The target is human C2 domain-containing protein 3 (C2CD3).

Target sequence: SSGLLDVGLRYRRSPRTAEGVLAARTVSISVQIIRACGLQAAAKALAEREPALQFSATVGVNASVTTHLSFLPQGEQRRTHPVACSFCPEFSHHVEFTCNLVTQHCSGEACFLAELLEFAEVIFAVYHENTKSASDIISIESCKEYLLGVVKVPTKELLIKRSGITGWY

Starting antibody Fv, numbered sequentially along each chain: VH: QVQLVQPGAEVKKPGTSVKLSCKASGYTFTDYYMHWVRQAPGQGLEWIGQIQPSGGNTKYNQKFQGRATLTVDKSTSTAYMELSSLRSEDTAVYYCARVPYGYTLFGAFDIWGQGTLLTVSS VL: DIVMTQSPDSLAMSLGERVTLNCKASQSVSSIVSWYQQKPGQSPKLLIYGASNKATGVPDRFSGSGSATDFTLTISSVQAEDVADYHCQQYFNWPYTFGQGTKLEIK

Structure prediction before any mutation:
């Protein structure tokens, strides 16, 4: 069966200043990548897809997870450190994305963050990292990372749920 | 096989609009961003914008803000780019290209359509 | 906008020679750069992503390197079928931008 990823999302405004009515212009979207499980099928598929890698699907994967918000540029992506040789890695990883409350994304008009979150997603990509020894020689015959799966979590519930979103996906 | 299929050519007069199509097949349409890029004759590549098919979110190159509109039809796995107030300078080959979500390949265009030649002349 | 500047504009090489194509960004783009091959009359084809990762099906003679602002595409032993325009692209921030291209020919 396909694997699962245990994640949490939180939405929170920047703290107010002591100067009274000046509202925060930014918000934080906090993302926790807690753990994954059930990666056996993805490992088997990778071994079949990439025979030149000589990957053994029975040992486990060197898993890492990237996090991307669908309305931010690609340079804003974040990545966990890899967790070696596991089908059920524990990441316990935390990232924050600082976003402007008002932005300009459509035909030049102002666009509130809430409008973006209505249709946006947090995208998690799970990789196997082909980790070489610390004394690696530059080699062209192996790729650094291989995609195992993608998890997409809609952000619209952040507009409603004050404690955020958490669970397995 | 993964494919993005585009019509070969369109001819339009200045001041009119065109809506170009890009039919995707061989993959899950909503798992990839769709981008549009143009190339004027003898010139380099120019990014127009992107659309996230699952949610419909768009981002446009500022140069095309107000003239370009990106849409999708999820039921037919087809992306559209509409360009209004056409000028002769809009004569170019218009490509659709897909981008995977959420890993180091994102932002890189892994599959391209064959392109539609738009000619804008009186 | 981040400007991507390629050099040289064109070059002609003998079969089997090593080719180095350069791409310079006007500001740091980390390693968020891709390279495309565009043969005459065809759409671009992805060669390299993330500055140094070969795309599926790309011959071993192609390699990429670089970070921050300076990037290179290397063809270790050029073949006749490598006649094409080569484009670099940053996808670090919007708008995504391409270099002007380098035309590679065989003598």
């Amino acid at each position: 069966s396909s694997g699962l990823l245990d994640v949490g999302l939180r939405y929170r405004r920047s703290p107010r200043t002591a100067e009274g009515v000046l509202a925060a212009r930014t918000v934080s979207i906090s993302v926790q990548i807690i753990r994954a499980c059930g990666l056996q099928a993805a490992a088997k598929a990778l071994a079949e897809r990439e025979p030149a890698l000589q990957f053994s699907a029975t040992v486990g994967v060197n898993a890492s997870v990237t996090t991307h918000l669908s309305f931010l540029p690609q340079g804003e992506q974040r990545r966990t450190h890899p967790v070696a040789c596991s089908f059920c890695p524990e990441f316990s990883h935390h990232v924050e994305f600082t976003c402007n409350l008002v932005t300009q994304h459509c035909s030049g008009e102002a666009c509130f963050l809430a409008e973006l979150l209505e249709f946006a997603e947090v995208i998690f990509a799970v990789y196997h990292e082909n980790t070489k020894s610390a004394s690696d020689i530059i080699s062209i015959e192996s790729c650094k990372e291989y995609l195992l799966g993608v998890v997409k979590v809609p952000t619209k519930e952040l507009l409603i749920k004050r404690s955020g979103i958490t669970g397995w996906y | 096989q993964v494919q993005l299929v585009q019509p070969g050519a369109e001819v339009k007069k200045p001041g009119t609009s065109v809506k170009l199509s890009c039919k995707a097949s061989g993959y899950t349409f909503t798992d990839y961003y769709m981008h549009w890029v143009r190339q004027a004759p003898g010139q380099g590549l120019e990014w127009i914008g992107q659309i996230q098919p699952s949610g419909g979110n768009t981002k446009y190159n500022q140069k095309f803000q107000g003239r370009a509109t990106l849409t999708v039809d999820k039921s037919t796995s087809t992306a559209y780019m509409e360009l209004s107030s056409l000028r002769s300078e809009d004569t170019a080959v218009y490509y659709c290209a897909r981008v995977p979500y959420g890993y180091t390949l994102f932002g890189a265009f892994d599959i391209w359509g064959q392109g539609t030649l738009l000619t804008v002349s009186s | 906008d981040i400007v991507m500047t390629q050099s040289p504009d064109s070059l002609a090489m003998s079969l089997g020679e090593r080719v180095t194509l350069n791409c310079k960004a006007s500001q740091s783009v980390s390693s968020i750069v891709s390279w495309y091959q565009q043969k005459p009359g065809q759409s671009p084809k992805l060669l390299i992503y993330g500055a140094s990762n070969k795309a599926t099906g790309v011959p071993d003679r192609f390699s990429g390197s670089g970070s921050a602002t300076d990037f290179t595409l290397t063809i270790s032993s050029v073949q006749a079928e490598d006649v094409a325009d080569y484009h670099c692209q940053q996808y670090f921030n919007w708008p995504y931008t391409f270099g002007q291209g380098t035309k590679l020919e065989i003598k």

All structures and mutation effects described here come from computational prediction rather than measurement.

## Light-chain W94S

Light-chain Trp94, in CDR-L3, rests against target Phe71, Leu72 and Pro73. With W94S in place, predicted binding is weaker than for the starting Fv, which remains the working design. The mutant cannot be placed reliably on the target. Serine is probably too small and polar to cover this hydrophobic loop.

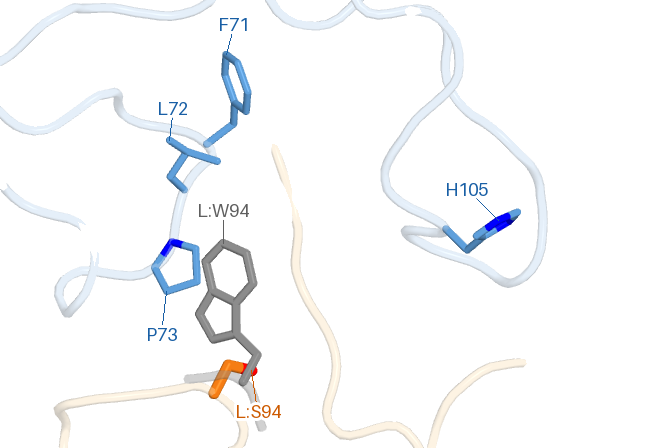
Light-chain W94S near target Phe71, Leu72, Pro73 and His105, with the old side chain gray, the new one orange and target residues blue. The close-ups each come from a single predicted structure, whose polar contacts are dashed; the description keeps to bonds found in a majority of the models.

## Heavy-chain G102H + light-chain W94M

Heavy-chain Gly102, in CDR-H3, hydrogen-bonds through its backbone to target Thr66, while light-chain Trp94 covers the hydrophobic loop. In the G102H + W94M mutant, modelled recognition is poorer than in the working design. No dependable binding geometry emerges. Either crowding at the glycine site or loss of the indole ring could be responsible.

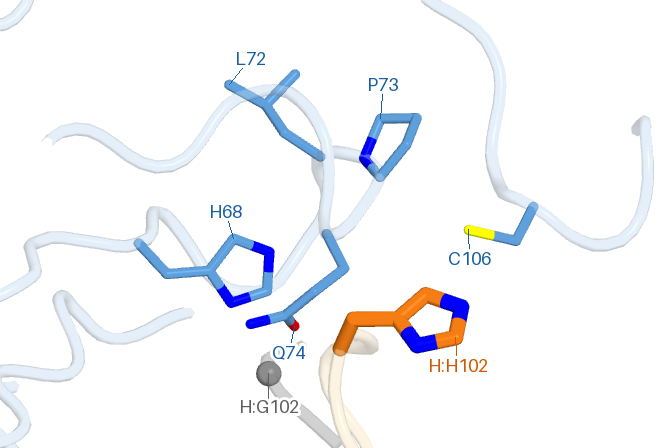
Heavy-chain G102H near target His68, Leu72, Pro73 and Gln74, with the previous binder superimposed on the new pose.

## Light-chain N53Q

Light-chain Asn53, in CDR-L2, only grazes target Lys144. With N53Q, predicted affinity stays about where it was, and the mutation is not kept. Glutamine makes the same marginal contact, as might be expected of a similar amide. The Fv shifts, gaining heavy-chain contacts around target Cys106 and losing others at Glu121, Ile123 and Lys152.

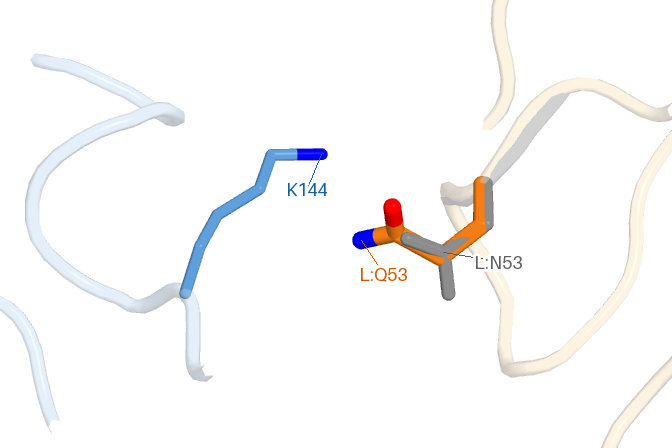
Light-chain N53Q near target Lys144, with the previous binder superimposed on the new pose.

## Heavy-chain Q52N + N57Y

In CDR-H2, heavy-chain Gln52 hydrogen-bonds to target Glu121, and heavy-chain Asn57 skims target Ser70, Leu116, Phe119 and Ala120. Q52N + N57Y gives a large predicted affinity gain and becomes the working design. In a shifted pose, heavy-chain Asn52 keeps the hydrogen bond and Tyr57 lies against target Ser70 and Phe71. The ring plausibly fills a loosely occupied space, although the two mutations' contributions are not separated.

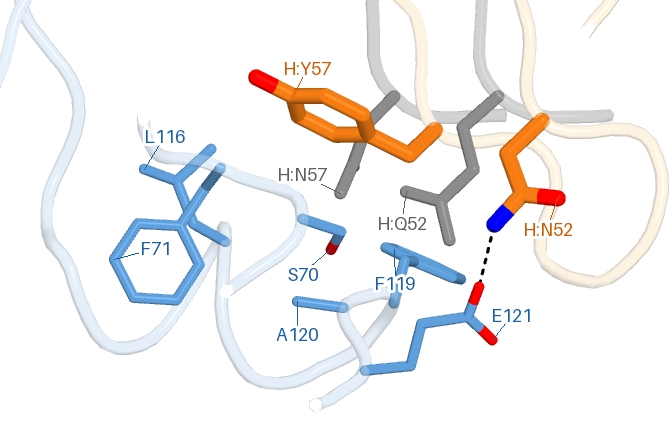
Heavy-chain Q52N + N57Y with target Ser70, Phe71, Leu116, Phe119, Ala120 and Glu121.

## Heavy-chain Y57N + Y101T

Heavy-chain Tyr57 contacts target Ser70 and Phe71, and heavy-chain Tyr101 lies across the target strand residues Ile123, Val150 and Lys152. With Y57N + Y101T in place, computed binding is far weaker than for the working design. The resulting pose is uncertain. Two smaller polar side chains probably give up much of the packing that the rings supply.

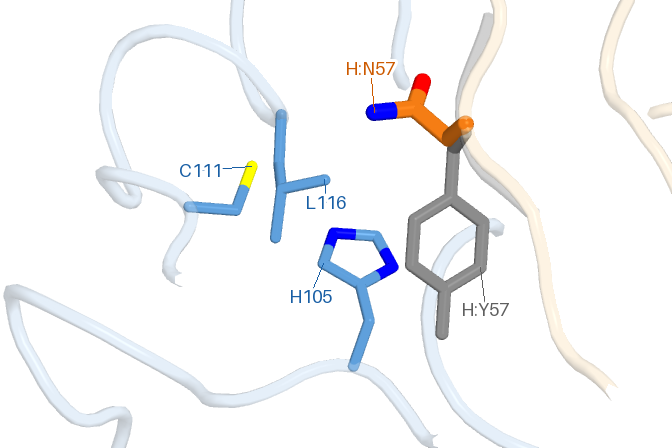
Heavy-chain Y57N near target His105, Cys111 and Leu116, with the previous binder superimposed on the new pose.

## Heavy-chain F106Y + light-chain W94V

Heavy-chain Phe106 sits against target His68 and Gln74, flanking the loop covered by light-chain Trp94. In the F106Y + W94V mutant, predicted recognition is much poorer than in the working design. New contacts cannot be assigned with confidence. Valine probably covers too little of the loop, though the added tyrosine hydroxyl may also carry a cost.

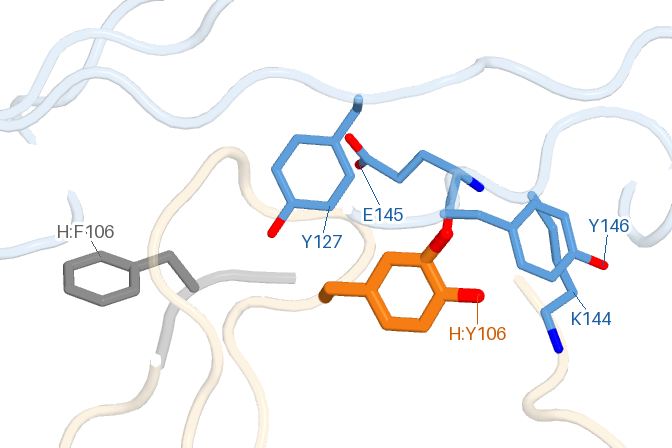
Heavy-chain F106Y near target Tyr127, Lys144, Glu145 and Tyr146, with the previous binder superimposed on the new pose.

## Light-chain K54Q

Light-chain Lys54, in CDR-L2, has no persistent target contact. With K54Q, predicted affinity falls. The glutamine brushes target Lys144, and CDR-H3 contacts rearrange: heavy-chain Tyr103 loses its packing with target Tyr127, and heavy-chain Thr104 its backbone hydrogen bond to target Glu145. Removing the positive charge may act indirectly, as the local contacts do not explain the loss.

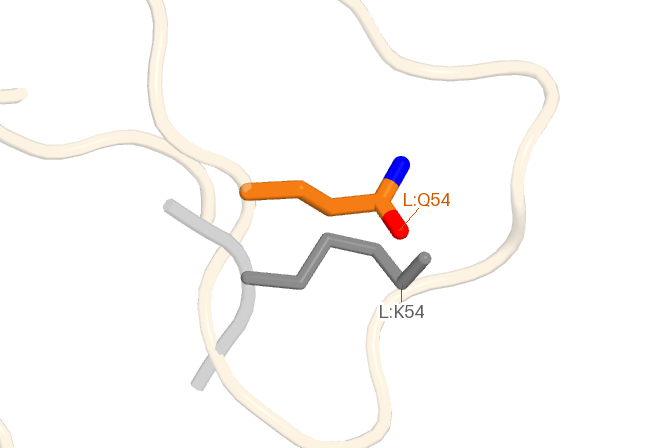
Light-chain K54Q, with no target residue near enough to draw.

## Heavy-chain Y57N + light-chain N93Q

Heavy-chain Tyr57 meets target Ser70 and Phe71, and light-chain Asn93 touches target Pro73. Y57N + N93Q gives a large predicted affinity loss. The complex has no well-defined arrangement. Both mutants that restore heavy-chain Asn57 fare badly, suggesting that it suits this site poorly, although each carries a second mutation.

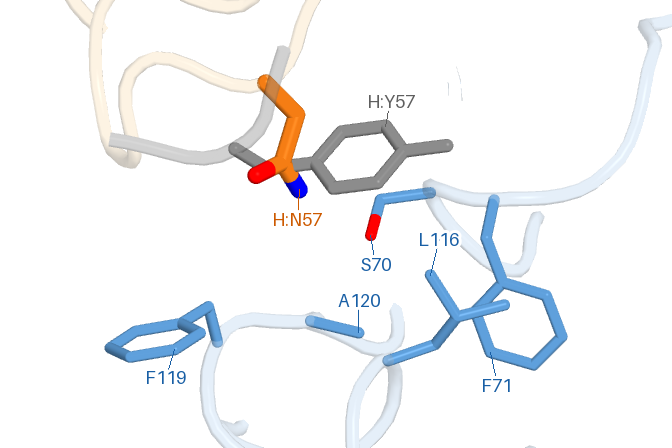
Heavy-chain Y57N with target Ser70, Phe71, Leu116, Phe119 and Ala120.

## Light-chain K54R + F92N

Light-chain Lys54 lacks a stable target partner, while light-chain Phe92 leans on target Gly75 and shares a backbone-to-backbone hydrogen bond with it. With K54R + F92N in place, predicted binding is stronger than for the working design, and both mutations are carried forward. The arginine preserves the charge, still without a lasting contact. The asparagine keeps the backbone bond but not the packing, so the ring appears dispensable. These contacts do not account for the gain.

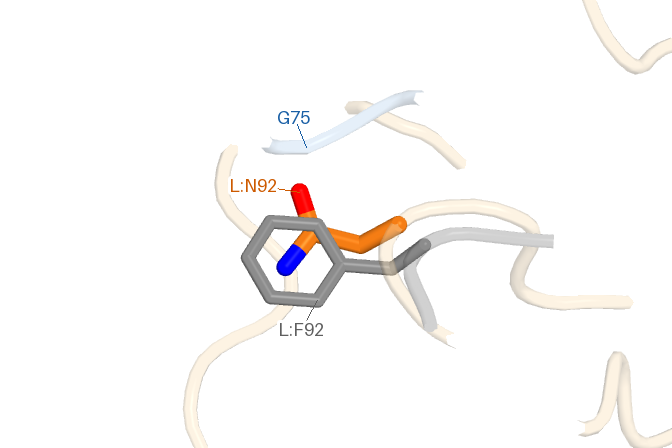
Light-chain F92N beside target Gly75.

## Heavy-chain T104R + light-chain I32Y

Heavy-chain Thr104 hydrogen-bonds to target Glu145 through both backbone and side chain, whereas light-chain Ile32, in CDR-L1, makes no consistent contact. In the T104R + I32Y mutant, modelled recognition improves, and the pair joins the working design. The arginine retains the backbone bond, forms a salt bridge with target Glu129 and hydrogen-bonds to the backbone of target Cys143. The tyrosine reaches target Gly75. Both charge pairing at this acidic patch and added loop coverage may contribute.

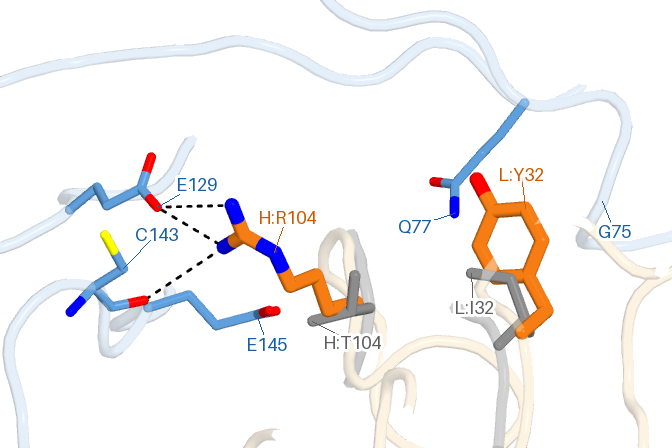
Heavy-chain T104R + light-chain I32Y with target Gly75, Gln77, Glu129, Cys143 and Glu145.

## Light-chain Y91E

Light-chain Tyr91, in CDR-L3, makes only glancing contact with target Gln74 and Gly75. With Y91E, predicted affinity falls sharply. The glutamate still grazes target Gln74, while heavy-chain contacts reorganize around target Cys106 and Lys152. So little direct contact is lost that the cause may be weakened support for the binding loops, or a partly buried charge.

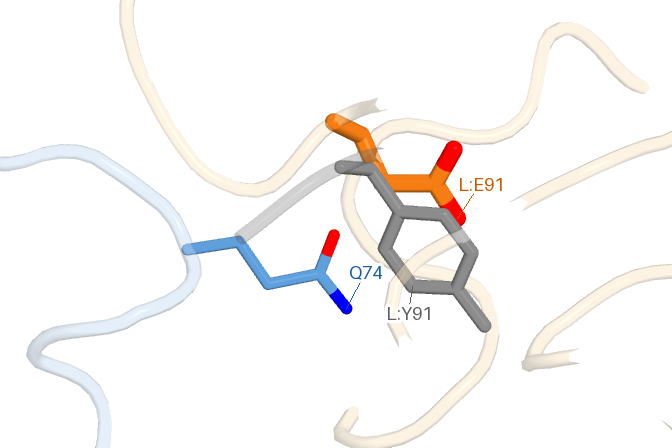
Light-chain Y91E beside target Gln74.

## Heavy-chain G102S + light-chain R54I

The backbone of heavy-chain Gly102 bonds to target Thr66, and light-chain Arg54 now lies just within reach of target Ile140. G102S + R54I gives a large predicted affinity loss. The serine trades the Thr66 bond for hydrogen bonds to target Tyr127 and Glu145, heavy-chain Tyr101 and Tyr103 each lose some packing, and the isoleucine finds no regular partner. A displaced CDR-H3, the lost positive charge, or both could be the cause.

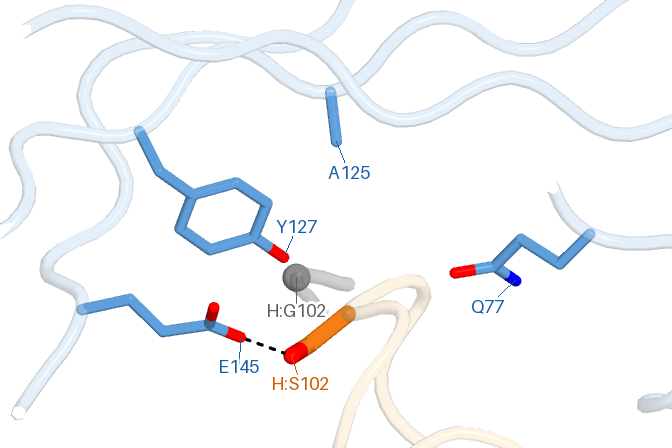
Heavy-chain G102S with target Gln77, Ala125, Tyr127 and Glu145.

## Heavy-chain Y33L + light-chain W94I

Heavy-chain Tyr33, in CDR-H1, hydrogen-bonds to target His68, and light-chain Trp94 still covers target Phe71 to Pro73. With Y33L + W94I in place, binding is expected to be far weaker than for the working design. The pose changes, leaving the leucine without a steady partner and the isoleucine against target Cys106. These aliphatic side chains apparently replace neither the hydrogen bond nor the broad ring surface.

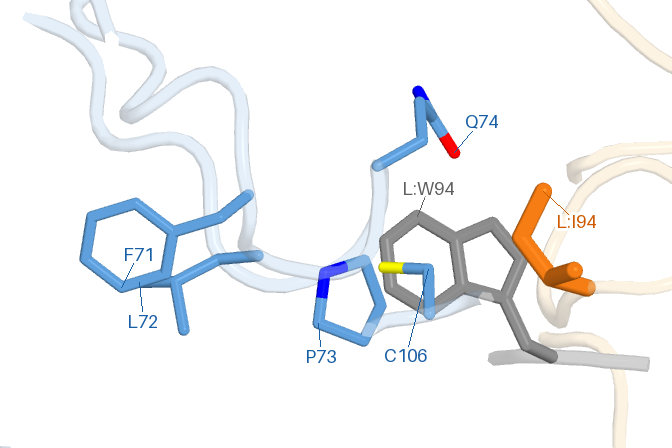
Light-chain W94I with target Phe71, Leu72, Pro73, Gln74 and Cys106.

## Heavy-chain Y57I

Heavy-chain Tyr57 now rests on target Ser70. In the Y57I mutant, predicted recognition roughly equals that of the working design, so tyrosine is retained. Isoleucine packs against target Phe119 instead, suggesting that this site accepts nonpolar bulk with or without a ring.

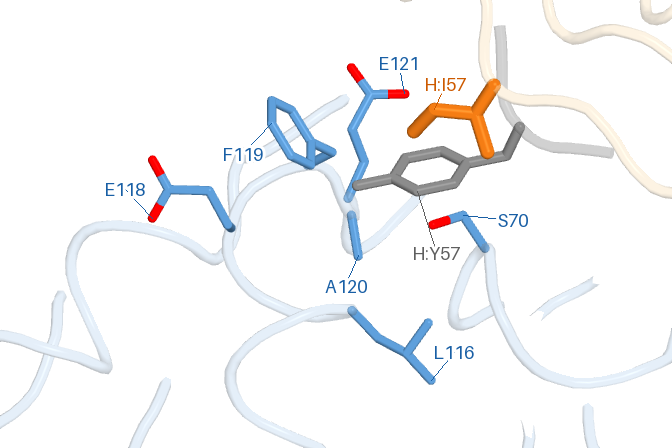
Heavy-chain Y57I near target Ser70, Leu116, Phe119 and Glu121.

## Final design and target preferences

The best design carries heavy-chain Q52N + N57Y + T104R and light-chain I32Y + K54R + F92N, and is predicted to bind far better than the starting Fv.

Final sequence: VH: QVQLVQPGAEVKKPGTSVKLSCKASGYTFTDYYMHWVRQAPGQGLEWIGQINPSGGYTKYNQKFQGRATLTVDKSTSTAYMELSSLRSEDTAVYYCARVPYGYRLFGAFDIWGQGTLLTVSS VL: DIVMTQSPDSLAMSLGERVTLNCKASQSVSSYVSWYQQKPGQSPKLLIYGASNRATGVPDRFSGSGSATDFTLTISSVQAEDVADYHCQQYNNWPYTFGQGTKLEIK

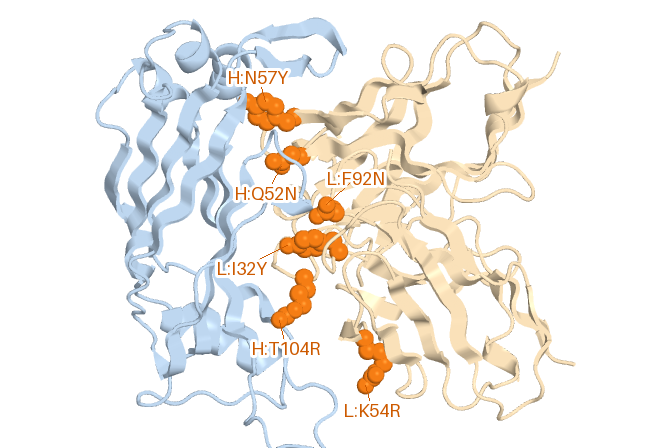
The final complex, with the target pale blue, the binder pale orange and side chains that differ from the start as orange spheres.

The predictions favor broad coverage of the target segment from Ser70 to Gly75. This comes from light-chain Trp94 and Tyr32, heavy-chain Phe106 and a backbone hydrogen bond from light-chain position 92, which needs no ring. Nearby, heavy-chain position 57 does well with a bulky side chain, either tyrosine or isoleucine.

Along the target strands, the favored heavy chain places hydrogen-bonding Tyr33 at target His68, aromatic Tyr101 over target Ile123, Val150 and Lys152, and aromatic Tyr103 against target Tyr127. It keeps glycine at position 102 and presents cationic Arg104 to target Glu129 and Glu145. Many of these preferences rest on paired mutations or modelled contacts alone.

The predictions disfavor shrinking light-chain Trp94, placing glutamate at light-chain position 91 and removing the positive charge at light-chain position 54, even though the last two sites make little direct contact with the target.